Scientist: The starting design is an 81-residue minibinder against an isochorismatase from Pseudomonadota.

The target sequence is MFEIAGASLPVGTPATAALIVIDAQEEYRKGALPLSGLAPALEHMAGLIAHWRAHGGTLIHIAHHGEAGGPMFDPDGPYVSTMPEVAPRGEEPVVVKHVPNAFGGTDLQARLQERGVGQVVLAGFMTHVCVSTTARMANELGYPVTIAEDAVATRDLPCADGDGILPAAELQRAELAMLSDIFARVVATDAIIAAY

The binder starts as MTEVERLEAEARRLYREAGRELKAFLARHPDDPKARQRAISQLWRMAMLFRRVMRTGSPEALEVMKAGYAFTMRLIERYDR

Backbone model:
Amino acid sequence: MFEIAGASLPVGTPATAALIVIDAQEEYRKGALPLSGLAPALEHMAGLIAHWRAHGGTLIHIAHHGEAGGPMFDPDGPYVSTMPEVAPRGEEPVVVKHVPNAFGGTDLQARLQERGVGQVVLAGFMTHVCVSTTARMANELGYPVTIAEDAVATRDLPCADGDGILPAAELQRAELAMLSDIFARVVATDAIIAAY
Amino acid sequence: MTEVERLEAEARRLYREAGRELKAFLARHPDDPKARQRAISQLWRMAMLFRRVMRTGSPEALEVMKAGYAFTMRLIERYDR
Repeated sequence: MFEIAGASLPVGTPATAALIVIDAQEEYRKGALPLSGLAPALEHMAGLIAHWRAHGGTLIHIAHHGEAGGPMFDPDGPYVSTMPEVAPRGEEPVVVKHVPNAFGGTDLQARLQERGVGQVVLAGFMTHVCVSTTARMANELGYPVTIAEDAVATRDLPCADGDGILPAAELQRAELAMLSDIFARVVATDAIIAAY
Repeated sequence: MTEVERLEAEARRLYREAGRELKAFLARHPDDPKARQRAISQLWRMAMLFRRVMRTGSPEALEVMKAGYAFTMRLIERYDR
């Protein structure tokens, strides 16, 4: 059962996997944490969402909430809201989290089990934080993980030991490579859509 | 008021103050991407230190958070000059 080779992980489809849309919130556009590669990632996310909706797949939205009145993801402020391009519809669940890992302190696993879902497809923000921690935890919990490589985005980071900057594009490529080693199947949105 | 409630209140105050100062700093330095990205990382670090105080109710966690707050103020001071 746990004989998964990283390169041979199945690609999640609307029939086999929940699409988990991670933290697609205005904090990353209009708030404190703007992402430079946001627009193309949103287009791909919208395409994945449309595909899951069209095929009756399980779609779960994750919303990060910070401290009320705080500097990031303020639940009483304007930037906690989901970006309209990828907003939840009707009865689609929204799972609120307070830590990067979407399973941490939430009912996400219970919702997946309740719906008989055995795999996950991840999209959203940021690649190296909430996407990464959620992918690694999903793998630990035994879910085959697919990451839509062009429906995730991150930001520039300062170098750990200096005053230089690591560009978002380099960090994106490196984090996706690290995740693809043993945690997830990392593929383009087209490949996920073509598989069903 | 319990000791834990007092610790939590102080952590909220420190986090909100650091957040306010870092957001004002970001607005003052739009053309310095190194300073800006460092400040964004510090917002996340302060958020994680705050969550650790709230999760544990620990005086030790609050002392680490106070050290993070002091670092935040020094970061702002250095780059505002």

How does it sit on the target?

Colleague: The model cannot place it with any confidence. All the structures and outcomes we discuss are computed predictions, with no experimental check behind them.

Scientist: Each round is compared with the best design so far, the template. What happens with R to F at position 51, in the binder's second helix?

Colleague: It is predicted to strengthen binding greatly, and it becomes the template. The binder now has a defined pose, with F51 resting against the target's H98. Arginine carries a charge that is costly to bury without a partner, so an uncharged, hydrophobic side chain probably lets this face of the helix settle onto the target.

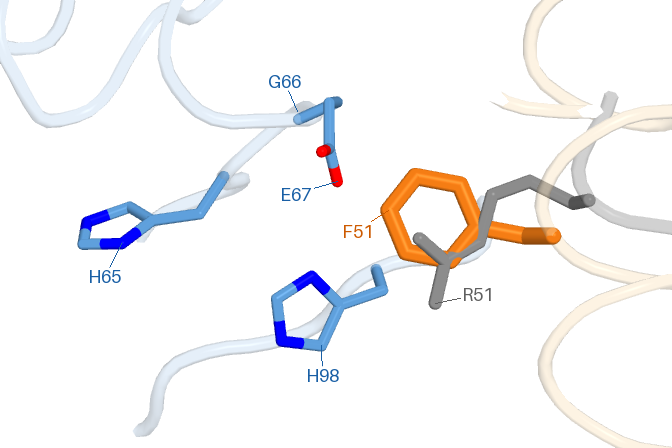
R to F at position 51 near target H65, G66, E67 and H98, with the old side chain gray, the new one orange and target residues blue. In every panel, a dashed line is a polar contact in that particular model; the text goes by what most predictions agree on, which may be fewer bonds.

Scientist: What about R to L at position 38, in the same helix?

Colleague: That is predicted to be neutral, so the template keeps R38. Both side chains lie against the target's P158, suggesting that leucine can stand in for the hydrocarbon stretch of arginine. Elsewhere, the binder's K23 loses its packing and backbone hydrogen bond with target P71, at no evident net cost.

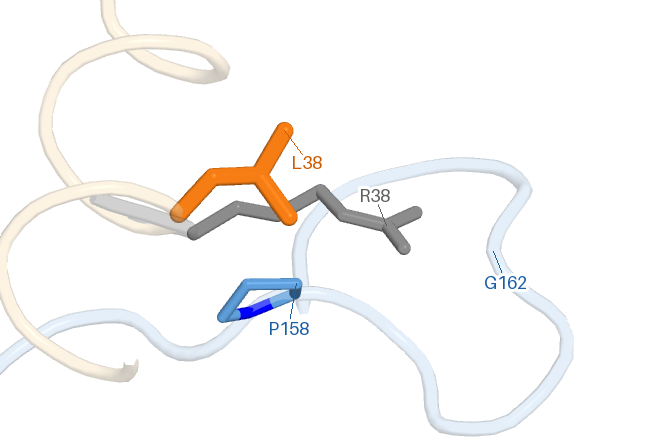
R to L at position 38, beside target P158 and G162.

Scientist: And S to T at position 41, also in helix 2?

Colleague: Predicted binding is essentially unchanged, and S41 stays. Serine and threonine each offer a hydroxyl, and each forms a hydrogen bond with the target's R155. The extra methyl group seems to fit without adding anything.

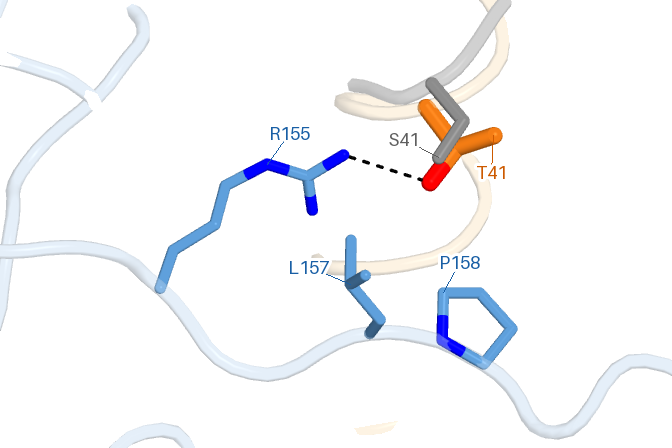
S to T at position 41, with target R155, L157 and P158.

Scientist: How does K to L at position 23, in the first helix, fare?

Colleague: It is predicted to be beneficial, and L23 joins F51 in the template. The lysine lies against target P71 and donates a hydrogen bond to its backbone. Leucine gives up that bond but keeps the packing. A proline ring is largely nonpolar, so a compact hydrophobic neighbour plausibly suits it better than a flexible, charged one.

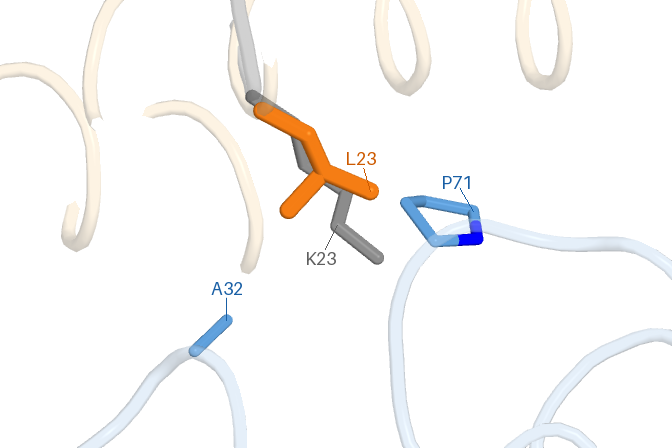
K to L at position 23, near target A32 and P71.

Scientist: What does F to R at position 51 do in this template?

Colleague: This replacement is predicted to be strongly deleterious, so F51 remains. Phenylalanine sits against the target's H98 and V99, whereas arginine finds no lasting partner. The whole pose shifts, and the binder's L43 loses its contact with target M72. Arginine has now done poorly here in both backgrounds, which supports the idea that its charge is unwelcome.

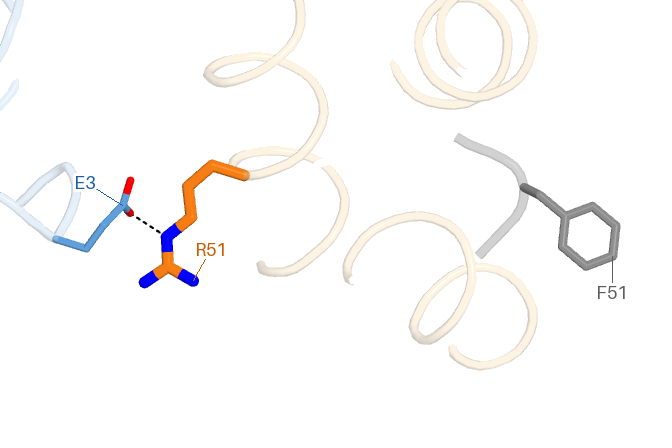
F to R at position 51, with the old binder superimposed on the new pose and target E3 drawn.

Scientist: What comes of P to L at position 33, near the start of helix 2?

Colleague: The prediction is neutral, and the binder keeps P33. Proline only grazes the target's I165, and leucine brushes both I165 and D156. This position appears too peripheral for a larger hydrophobic group to bury much surface.

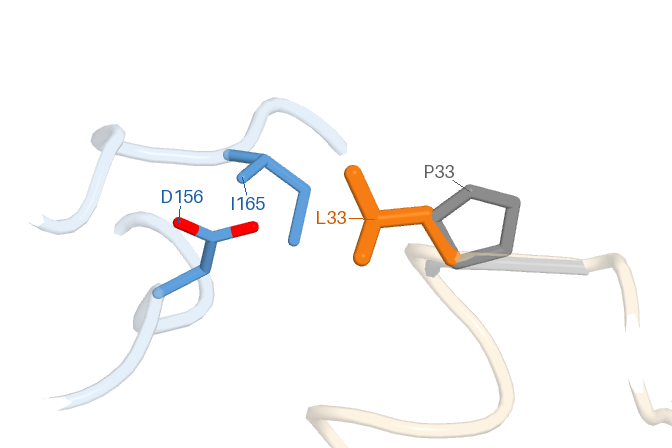
P to L at position 33, next to target D156 and I165.

Scientist: And R to A at position 16, in helix 1?

Colleague: That one is predicted to weaken binding, and the template retains R16. The arginine forms a salt bridge with the target's E67 and a hydrogen bond to the backbone of target A68. Alanine is short and uncharged, and makes no persistent contact. Losing those polar links is the likely cost.

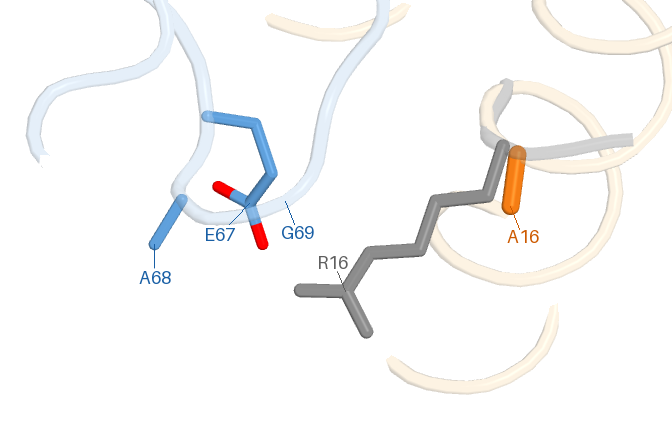
R to A at position 16, facing target E67, A68 and G69.

Scientist: How about K to L at position 34, in helix 2?

Colleague: Binding is predicted to strengthen, so L34 is carried forward with L23 and F51. Lysine lies along the target's D163 and I165, with a hydrogen bond to the D163 backbone. Leucine drops the bond, stays against both residues and also reaches target P158. Further along the helix, the binder's W44 gains contact with target H64. I would infer that the nonpolar patch formed by P158 and I165 rewards hydrophobic cover more than it rewards that hydrogen bond.

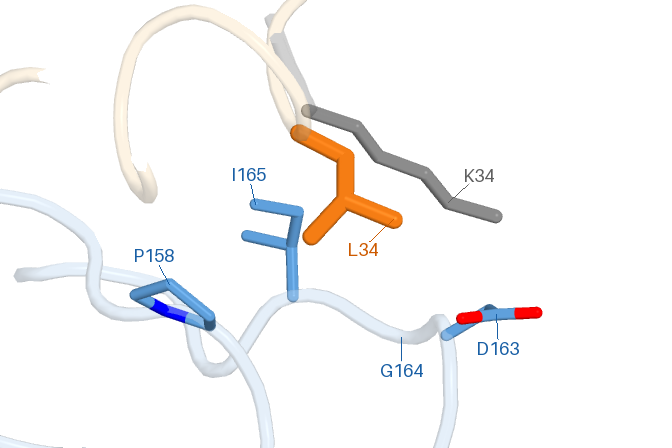
K to L at position 34, among target P158, D163, G164 and I165.

Scientist: What is the effect of L to M at position 43, midway along that helix?

Colleague: It is predicted to be neutral, which leaves L43 in place. Both residues nestle against the target's P71 and M72, as one might expect from hydrophobic side chains of similar size. The binder's Q37 loses its contact with target I165 in this variant, with little apparent consequence.

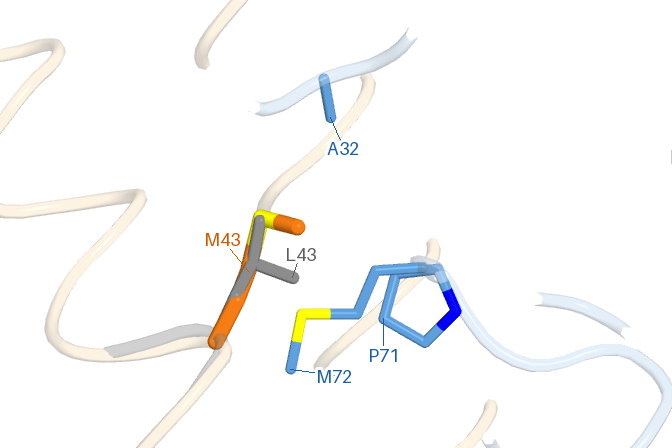
L to M at position 43, with target A32, P71 and M72.

Scientist: What about S to W at position 41?

Colleague: It is predicted to weaken binding severely, and S41 stays. Serine hydrogen-bonds to the target's R155, but with tryptophan the model no longer finds a reliable placement for the binder. Since threonine is tolerated, the site probably has room for a small hydroxyl-bearing residue but not a large ring system. This replacement adds bulk and removes the hydroxyl together, so their effects cannot be separated.

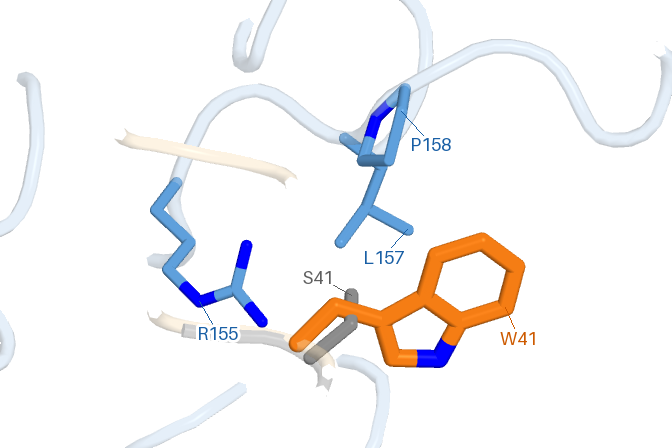
S to W at position 41, with target R155, L157 and P158.

Scientist: And R to N at position 52, in helix 2?

Colleague: No real change is predicted, so R52 is kept. Although it directly follows F51, neither arginine nor asparagine holds a contact with the target here. Successive helix residues point about a hundred degrees apart, so neighbours can have very different roles.

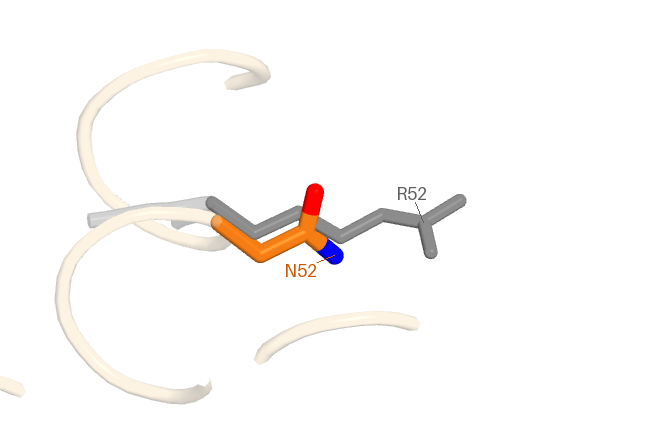
R to N at position 52, with no target residue close enough to draw.

Scientist: What happens with D to N at position 32, in the loop before helix 2?

Colleague: That is predicted to be neutral, and the template keeps D32. The replacement removes a negative charge while preserving the shape, and neither side chain engages the target.

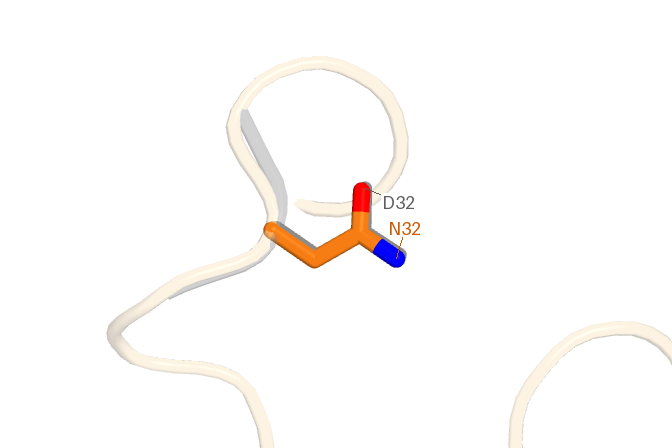
D to N at position 32, with no target residue within drawing range.

Scientist: How does F to W at position 51 compare?

Colleague: Predicted binding is about the same, so F51 stays. In the current template, phenylalanine makes only light contact with the target's H98 and V99. Tryptophan lies more fully against H98 and reaches target E67, yet brings no advantage. The position evidently accepts a larger ring without needing one.

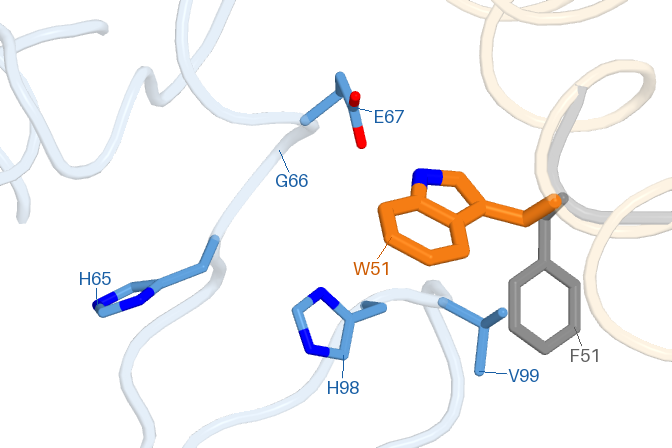
F to W at position 51, near target H65, G66, E67, H98 and V99.

Scientist: What about R to N at position 78, in the third helix?

Colleague: The replacement is predicted to be neutral and is not carried forward. Neither residue has a stable contact with the target, so the interface seems indifferent to this loss of charge.

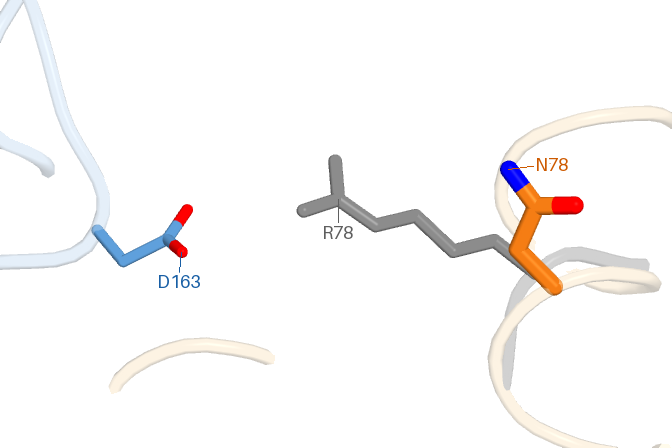
R to N at position 78, with target D163 drawn.

Scientist: And Q to K at position 37, in helix 2?

Colleague: It is predicted to be highly deleterious, so the template holds on to Q37. Glutamine hydrogen-bonds to the target's R155 while fitting against target D156, P158 and I165. Lysine stays against D156 and I165 and even forms a salt bridge with D156, but loses the R155 bond and the P158 contact. Glutamine's amide oxygen can accept a hydrogen bond from arginine, whereas lysine cannot, and it brings a like charge nearby. That probably outweighs the new salt bridge.

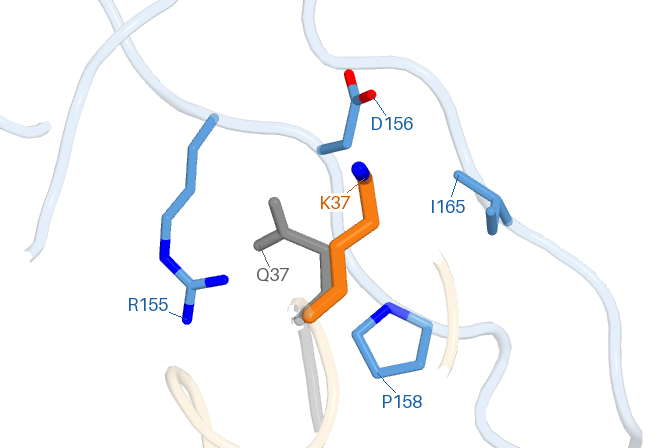
Q to K at position 37, among target R155, D156, P158 and I165.

Scientist: What does F to L at position 51 give?

Colleague: A neutral prediction, and F51 remains. Leucine, like phenylalanine, just skims the target's H98 and V99. The binder's W44 loses its contact with target H64 without a clear penalty. With F, W and L comparable and R far behind, avoiding arginine's charge may matter more here than any particular packing, and an aromatic ring looks unnecessary.

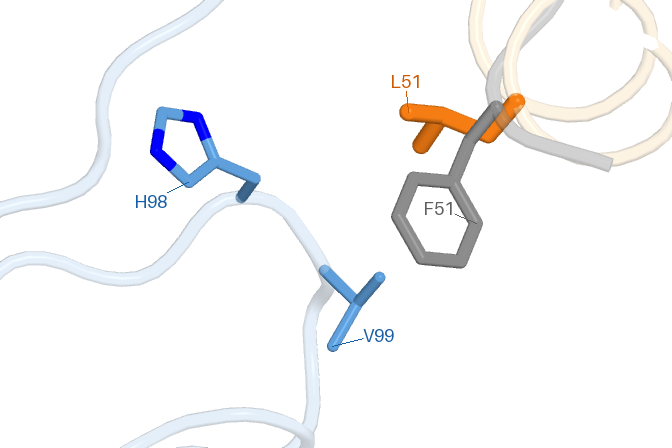
F to L at position 51, beside target H98 and V99.

Scientist: Which design comes out best overall?

Colleague: The template carrying L23, L34 and F51. It is predicted to bind far better than the starting design, and its interface is modelled with confidence.

Its sequence is MTEVERLEAEARRLYREAGRELLAFLARHPDDPLARQRAISQLWRMAMLFFRVMRTGSPEALEVMKAGYAFTMRLIERYDR

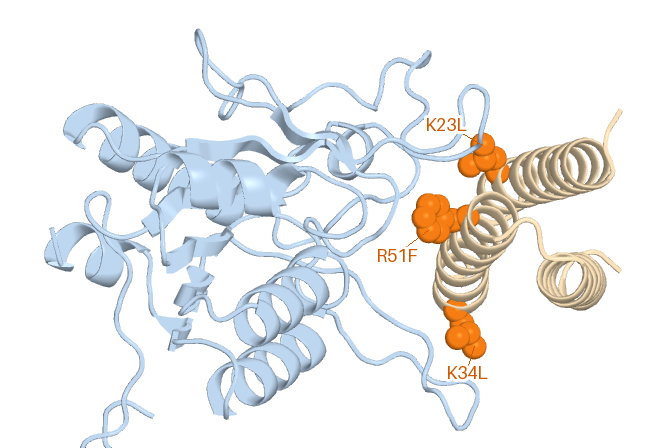
The whole final complex, with the target pale blue, the binder pale orange and the side chains that differ from the start as orange spheres.

Scientist: So what does this target want from a binder?

Colleague: The predictions favor a pair of helices bringing hydrophobic side chains and well-placed polar ones to a site made mostly of loops. On the binder's helix 1, position 16 does well with a long, positive residue that reaches target E67 and the A68 backbone, and position 23 prefers leucine to lysine against target P71. The binder's R12 also forms a salt bridge with E67, and its Y15 lies across E67 and P71.

On helix 2, the predictions favor leucine at 34 over target P158 and I165, glutamine at 37 and a small hydroxyl at 41 to bond with target R155, and leucine or methionine at 43 against target P71 and M72. Position 51 wants an uncharged, hydrophobic residue, although its own contacts are light. The binder's R38 meets target P158, G162 and D163 in the final model, though leucine does as well in an earlier template.

The binder's W44 sits among target L33, H64, M72, F73 and M126. Its I40 meets target L33 and R155, its M48 meets target P100, and its F50 meets target E67. Like R12 and Y15, these are never replaced, so their importance is inferred from contacts alone.

The replacements to avoid, by these predictions, are arginine at 51, lysine at 37, a bulky residue such as tryptophan at 41, and trimming R16 to alanine. Those tried at binder positions 32, 33, 52 and 78, at or beyond the edge of the interface, make little difference.